The target is a bacterial peptidase C1A papain C-terminal domain-containing protein, possibly just one domain of it: MKYKKNFGWVPDIPDRRDFLYSAIRPVVKLPDKTDLREWCSEVEQQGRLGSCTAQALAGNIEFLDKRVDAVYVDVSRLFIYYNERALEGTVDYDSGASLRDGIKTLKKDGTCHEENWPYVISRFDKKPPARCYTEARLHRIESYHRLNTLSEMLTCLTEGYPFVFGFAVYESFESESVKRTGVVHMPKEKERVIGGHAVMAIGYDRQKKRFLVRNSWGRQWGMDGYFTMPFEYLETLAADFWTIRR

The starting binder was a nanobody (VHH) of 125 residues: QVQLVETGGGLVQTGGSLRLSCKASGRTSGILGMGWFRQAPGKERDFVAKIRTYFGSTTYADSVKGRFTISRDNASNMVYLLMNNLKPEDTAVYYCAAARFLSYNGRDPDDYDYWGQGTQVTVSS

The site was mostly loops. The nanobody's CDR1 lay along the target's Trp9 to Ile13, CDR2 met Ile13, Pro14 and the stretch from Glu235 to Phe241, and CDR3 reached from Lys2 and Tyr3 across to Tyr170 and Arg192. Both chains are numbered sequentially, without an antibody numbering scheme.

All structures and binding effects here were predicted by a model, and none was measured in a laboratory. Each mutant was built on the baseline, the best design up to that point. Mutated residues always belong to the nanobody.

## Mutant 1: R100I

Arg100 in CDR3 only grazed the target's Tyr3, Trp9 and Pro11. With isoleucine there, the design scored above the starting nanobody and became the baseline. Ile100 packed against Pro11, and a compact hydrophobic side chain probably suited this patch of rings better than a long, charged one.

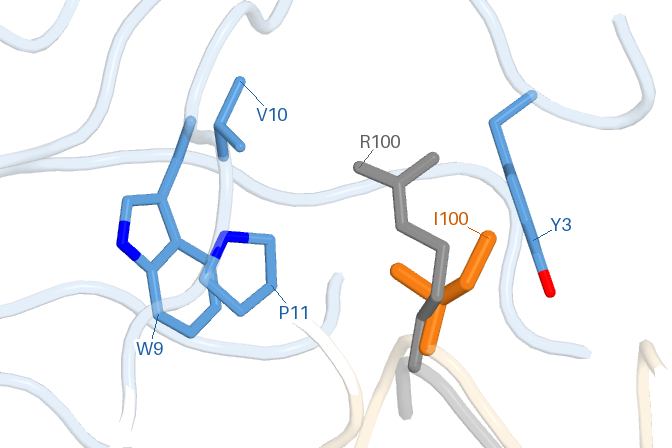
R100I beside the target's Tyr3, Trp9, Val10 and Pro11, with the old side chain gray, the new one orange and target residues blue. Each close-up shows one of several predicted models, with close polar atoms joined by dashes; the discussion ignores those that don't recur across predictions.

## Mutant 2: Y54L

Tyr54 in CDR2 rested against the target's Pro14, Arg146, Ala239, Asp240 and Phe241, and hydrogen-bonded to the backbone of Leu147 and Phe241. The leucine mutant scored far below the baseline, and the model could not place it reliably. Leucine is hydrophobic but lacks tyrosine's flat ring and hydroxyl, either of which may have mattered.

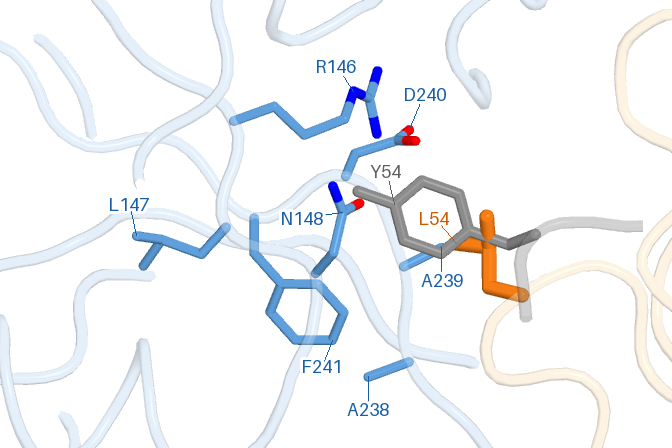
Y54L with the target's Arg146 to Asn148 and Ala238 to Phe241.

## Mutant 3: F101G

Phe101 in CDR3 sat among the target's Tyr3, Trp9, Pro11, Val193, Gly195 and Gly196. Glycine put the design far below the baseline, with no dependable binding pose. Removing the ring presumably emptied a hydrophobic pocket and also loosened the loop.

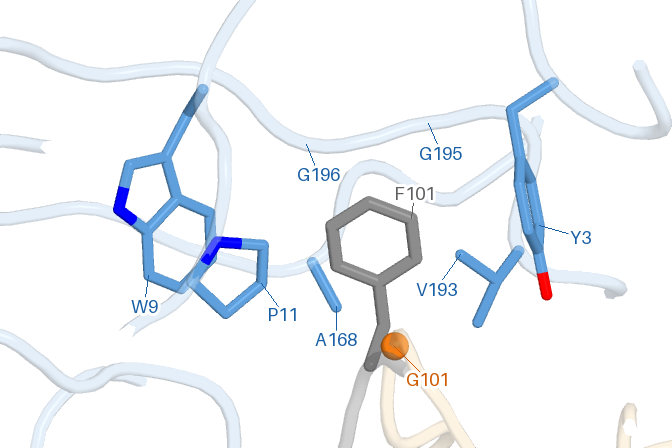
F101G, overlaid on the earlier design's pose, with the target's Tyr3, Trp9, Pro11, Val193, Gly195 and Gly196.

## Mutant 4: L102P

Leu102 in CDR3 leaned on the target's Leu237 and Ala238. The proline mutant scored above the baseline and replaced it. Pro102 packed only on Leu237, so extra contact did not explain the gain. Proline restricts the backbone and may have held CDR3 in a shape that fitted the site.

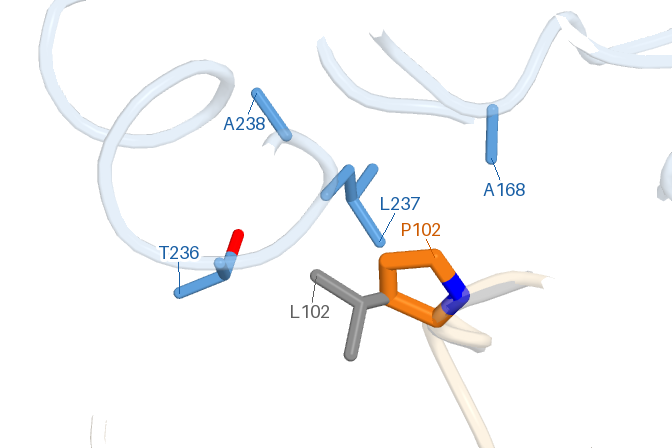
L102P near the target's Ala168, Thr236, Leu237 and Ala238.

## Mutant 5: G30V+D110T

Gly30 in CDR1 brushed the target's Pro11, while Asp110 in CDR3 made a backbone hydrogen bond to Lys2 and a salt bridge with Arg192. Together the mutations scored above the baseline, and both were carried forward.

Val30 lightly touched Val10 and Pro11. Thr110 kept the Lys2 bond and hydrogen-bonded to Arg192 in place of the salt bridge, while the nanobody's Tyr54 lost its bond to Leu147. These contacts offered no clear reason for the gain, and neither mutation could be credited alone.

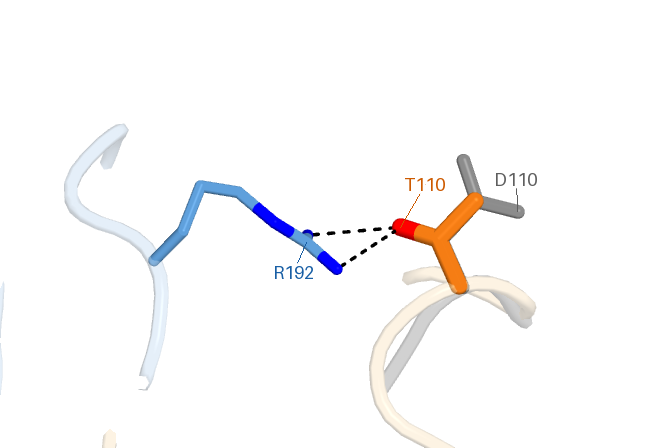
D110T beside the target's Arg192.

## Mutant 6: Y54T+F101I

This pair replaced Tyr54, by the target's Arg146 and Phe241, and Phe101, by Trp9 and Val193. It scored far below the baseline and yielded no trustworthy pose. Smaller, branched side chains probably could not cover the surfaces the rings had covered, though the loss could not be divided between them.

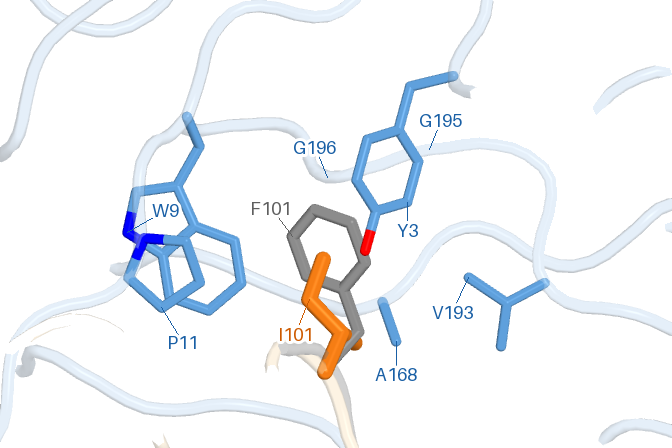
F101I among the target's Tyr3, Trp9, Pro11, Val193, Gly195 and Gly196.

## Mutant 7: Y112I

Tyr112 in CDR3 held the target's Lys2 through a backbone hydrogen bond. The isoleucine mutant scored below the baseline. The bond survived, so the contacts left the drop unexplained. The ring may have supported the nanobody's own loop.

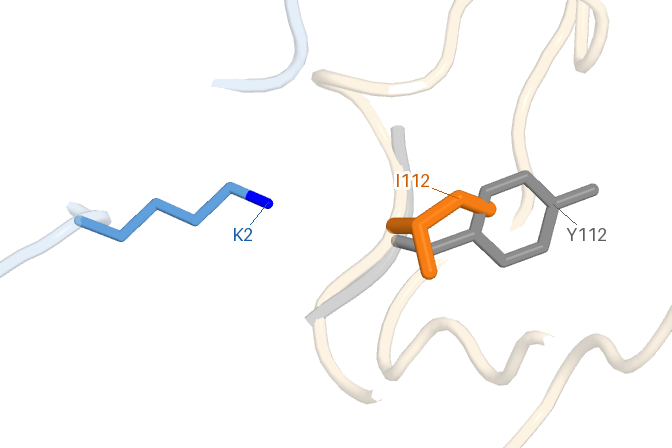
Y112I next to the target's Lys2.

## Mutant 8: F101L+D113N

Phe101 occupied the pocket by the target's Trp9. Asp113, also in CDR3, packed on Lys2 and Tyr3, forming a salt bridge with the first and a hydrogen bond with the second. The double mutant scored far below the baseline.

Leu101 retained Trp9, Val193, Gly195 and Gly196 but lost Tyr3 and Pro11, and neutral Asn113 made no stable contact. Although the nanobody's Pro102 gained Trp9, its Ile100 left Pro11, Thr110 lost the Lys2 bond and Asp111 lost its salt bridge with Arg192. Either mutation could have unsettled CDR3.

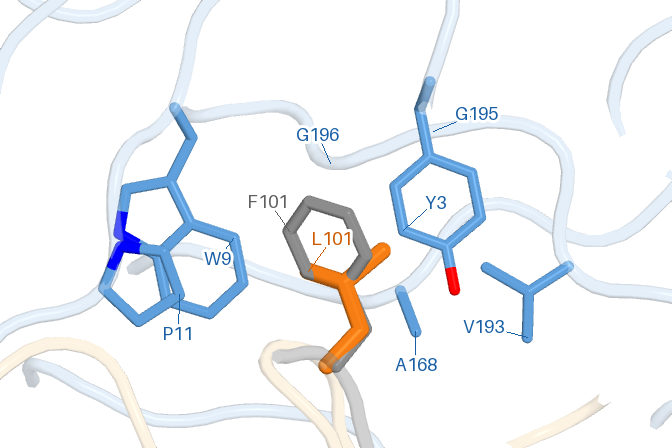
F101L with the target's Tyr3, Trp9, Pro11, Val193, Gly195 and Gly196.

## Mutant 9: Y54S

Here Tyr54, which spanned the target's Pro14, Arg146 and Ala239 to Phe241, became serine. The result scored far below the baseline. Ser54 merely skimmed Ala238 and Ala239, and the nanobody's Asp113 stopped packing on Tyr3. Since a hydroxyl on a short side chain did no more to rescue this position than leucine had, the ring's size and shape probably mattered.

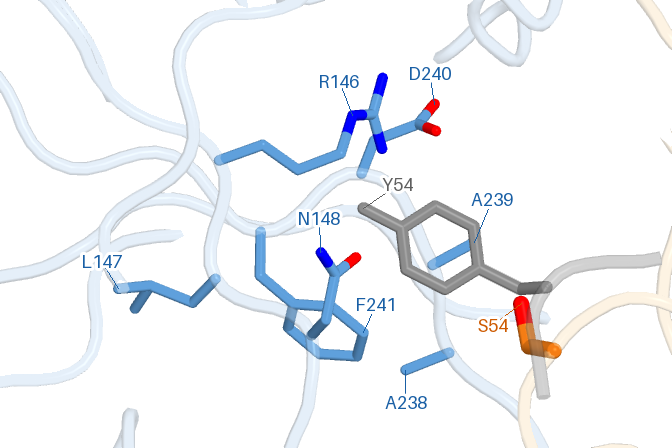
Y54S near the target's Arg146 to Asn148 and Ala238 to Phe241.

## Mutant 10: Y54R+F101L

Arginine replaced Tyr54 beside the target's Arg146 and Asp240, and leucine replaced Phe101 beside Trp9. Scoring far below the baseline, this mutant had no reliable pose. Arginine might have paired with Asp240 but could also have been repelled by Arg146, and with both rings gone the cause could not be isolated.

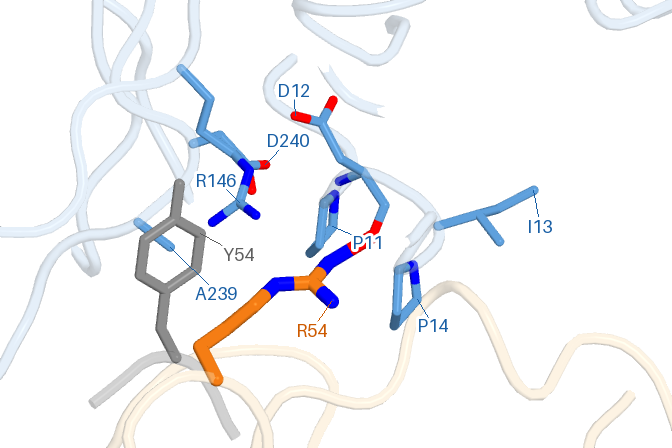
Y54R with the target's Pro11 to Pro14, Arg146, Ala239 and Asp240.

## Mutant 11: T110L

Thr110 hydrogen-bonded to the target's Arg192 and, through its backbone, to Lys2. Leucine scored about level with the baseline, which stayed in place. Leu110 kept the Lys2 bond and packed against Arg192. Arginine has a hydrocarbon stem as well as a charged tip, which may be why either kind of neighbor served.

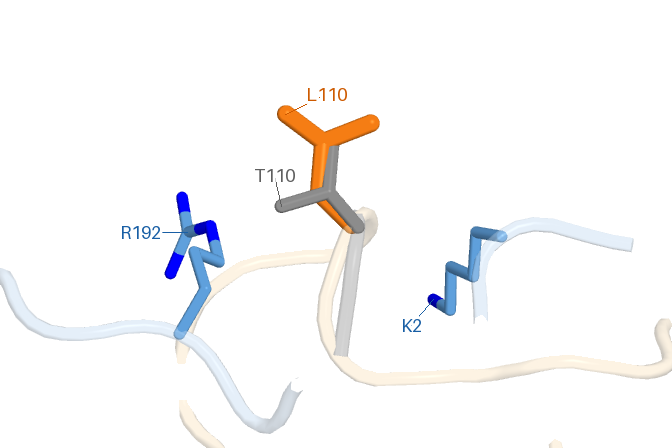
T110L with the target's Lys2 and Arg192.

## Mutant 12: R27A+S103G

Arg27 in CDR1 had only glancing contact with the target's Val10 and Glu88, as did Ser103 in CDR3 with Tyr170 and Leu237. Trimming both left the design scoring far below the baseline.

Ala27 had no lasting contact, and Gly103 just reached Tyr170. The nanobody's Phe101 gained Ala168, but Pro102 lost Leu237, Thr110 its Lys2 bond and Asp111 its Arg192 salt bridge. Glycine may have made CDR3 too flexible, although R27A could also have contributed.

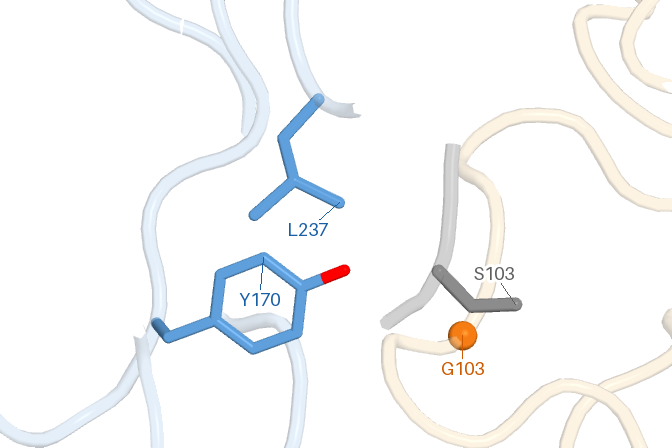
S103G near the target's Tyr170 and Leu237.

## Mutant 13: I100R+N105K

Ile100 packed on the target's Pro11, and Asn105 in CDR3 was just within reach of Glu189. This combination scored below the baseline. Lys105 packed on Glu189 and formed a salt bridge with it, while Arg100 again only grazed Tyr3, Trp9 and Pro11. Undoing the first mutant's gain was the likely cost, and the new salt bridge did not secure a net benefit.

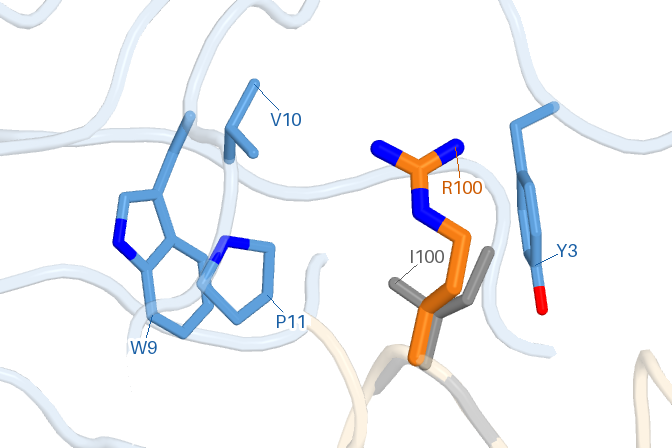
I100R beside the target's Tyr3, Trp9, Val10 and Pro11.

## Mutant 14: T53W+I100W

Thr53 in CDR2 lay against the target's Ile13, and Ile100 against Pro11. With tryptophan at both positions, the design scored far below the baseline. Trp53 packed on Pro14 instead of Ile13, and Trp100 scarcely met Pro11. One or both rings may have been too bulky to sit where the smaller residues had.

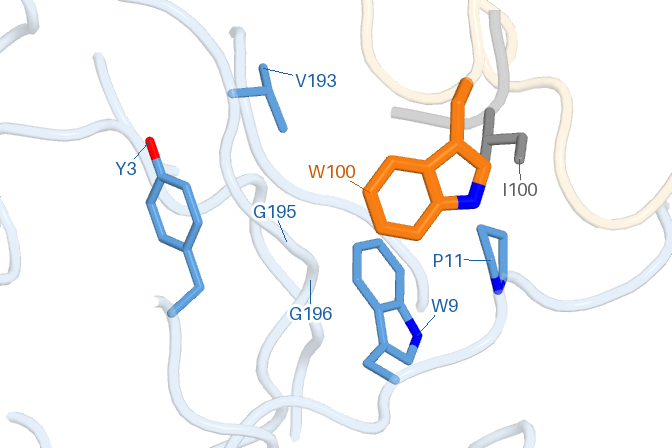
I100W with the target's Tyr3, Trp9, Pro11, Val193, Gly195 and Gly196.

## Mutant 15: Y112D

Tyr112, with its backbone bond to the target's Lys2, was changed to aspartate. The mutant scored far below the baseline and could not be placed with confidence. A negative charge near lysine might seem attractive, but it also sat between the nanobody's Asp111 and Asp113. Together with Y112I, this suggested that the ring helped shape CDR3 and that a small, charged substitute was especially disruptive.

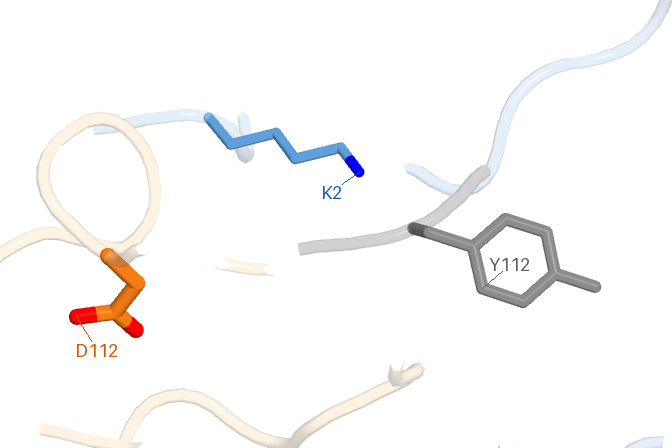
Y112D, overlaid on the earlier design's pose, beside the target's Lys2.

## Mutant 16: P102I

Pro102, resting on the target's Leu237, became isoleucine. This scored below the baseline, even though Ile102 packed on both Thr236 and Leu237 and made a backbone hydrogen bond to Tyr170. Proline had now outscored two larger hydrophobic residues, suggesting that its backbone restraint was worth more than their added contacts.

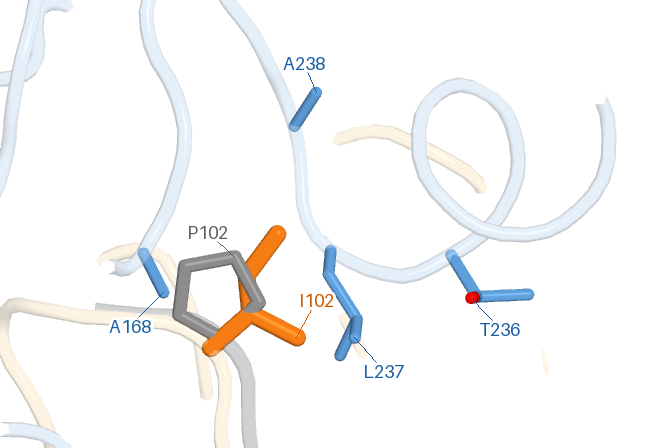
P102I near the target's Ala168, Thr236, Leu237 and Ala238.

## The resulting design and what the target favors

The best design was mutant 5, carrying G30V+R100I+L102P+D110T. It scored far above the starting nanobody, and its interface was predicted with confidence.

Its sequence was: QVQLVETGGGLVQTGGSLRLSCKASGRTSVILGMGWFRQAPGKERDFVAKIRTYFGSTTYADSVKGRFTISRDNASNMVYLLMNNLKPEDTAVYYCAAAIFPSYNGRDPTDYDYWGQGTQVTVSS

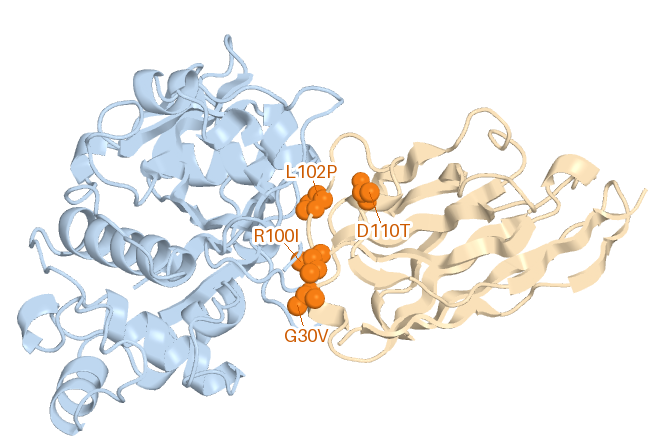
The whole final complex, with the target pale blue, the nanobody pale orange and the side chains that differ from the start as orange spheres.

The predictions favor two aromatic anchors on the binder: Tyr54 against the target's Pro14, Arg146 and Ala239 to Phe241, and Phe101 in the pocket lined by Tyr3, Trp9, Pro11, Val193, Gly195 and Gly196. Every mutant lacking either ring scored far below its baseline. Around Phe101, they favor a compact hydrophobic residue at binder position 100, facing the target's Pro11, and proline at 102, facing Leu237.

Further along CDR3, the best model pairs the binder's Asp111 with the target's Arg192 and Asp113 with Lys2, though neither aspartate was tested alone. Tyrosine is preferred at 112, while 110 accepts threonine or leucine. Val30 came with a gain but was never isolated.

The predictions argue against replacing these aromatic rings and against arginine at 100. On the weaker evidence of paired mutations, they also discourage tryptophan at 53 and 100, neutralizing Asp113, and trimming Arg27 and Ser103. Extra contacts alone did not ensure stronger predicted binding, and preserving the shape of CDR3 appeared to matter as well.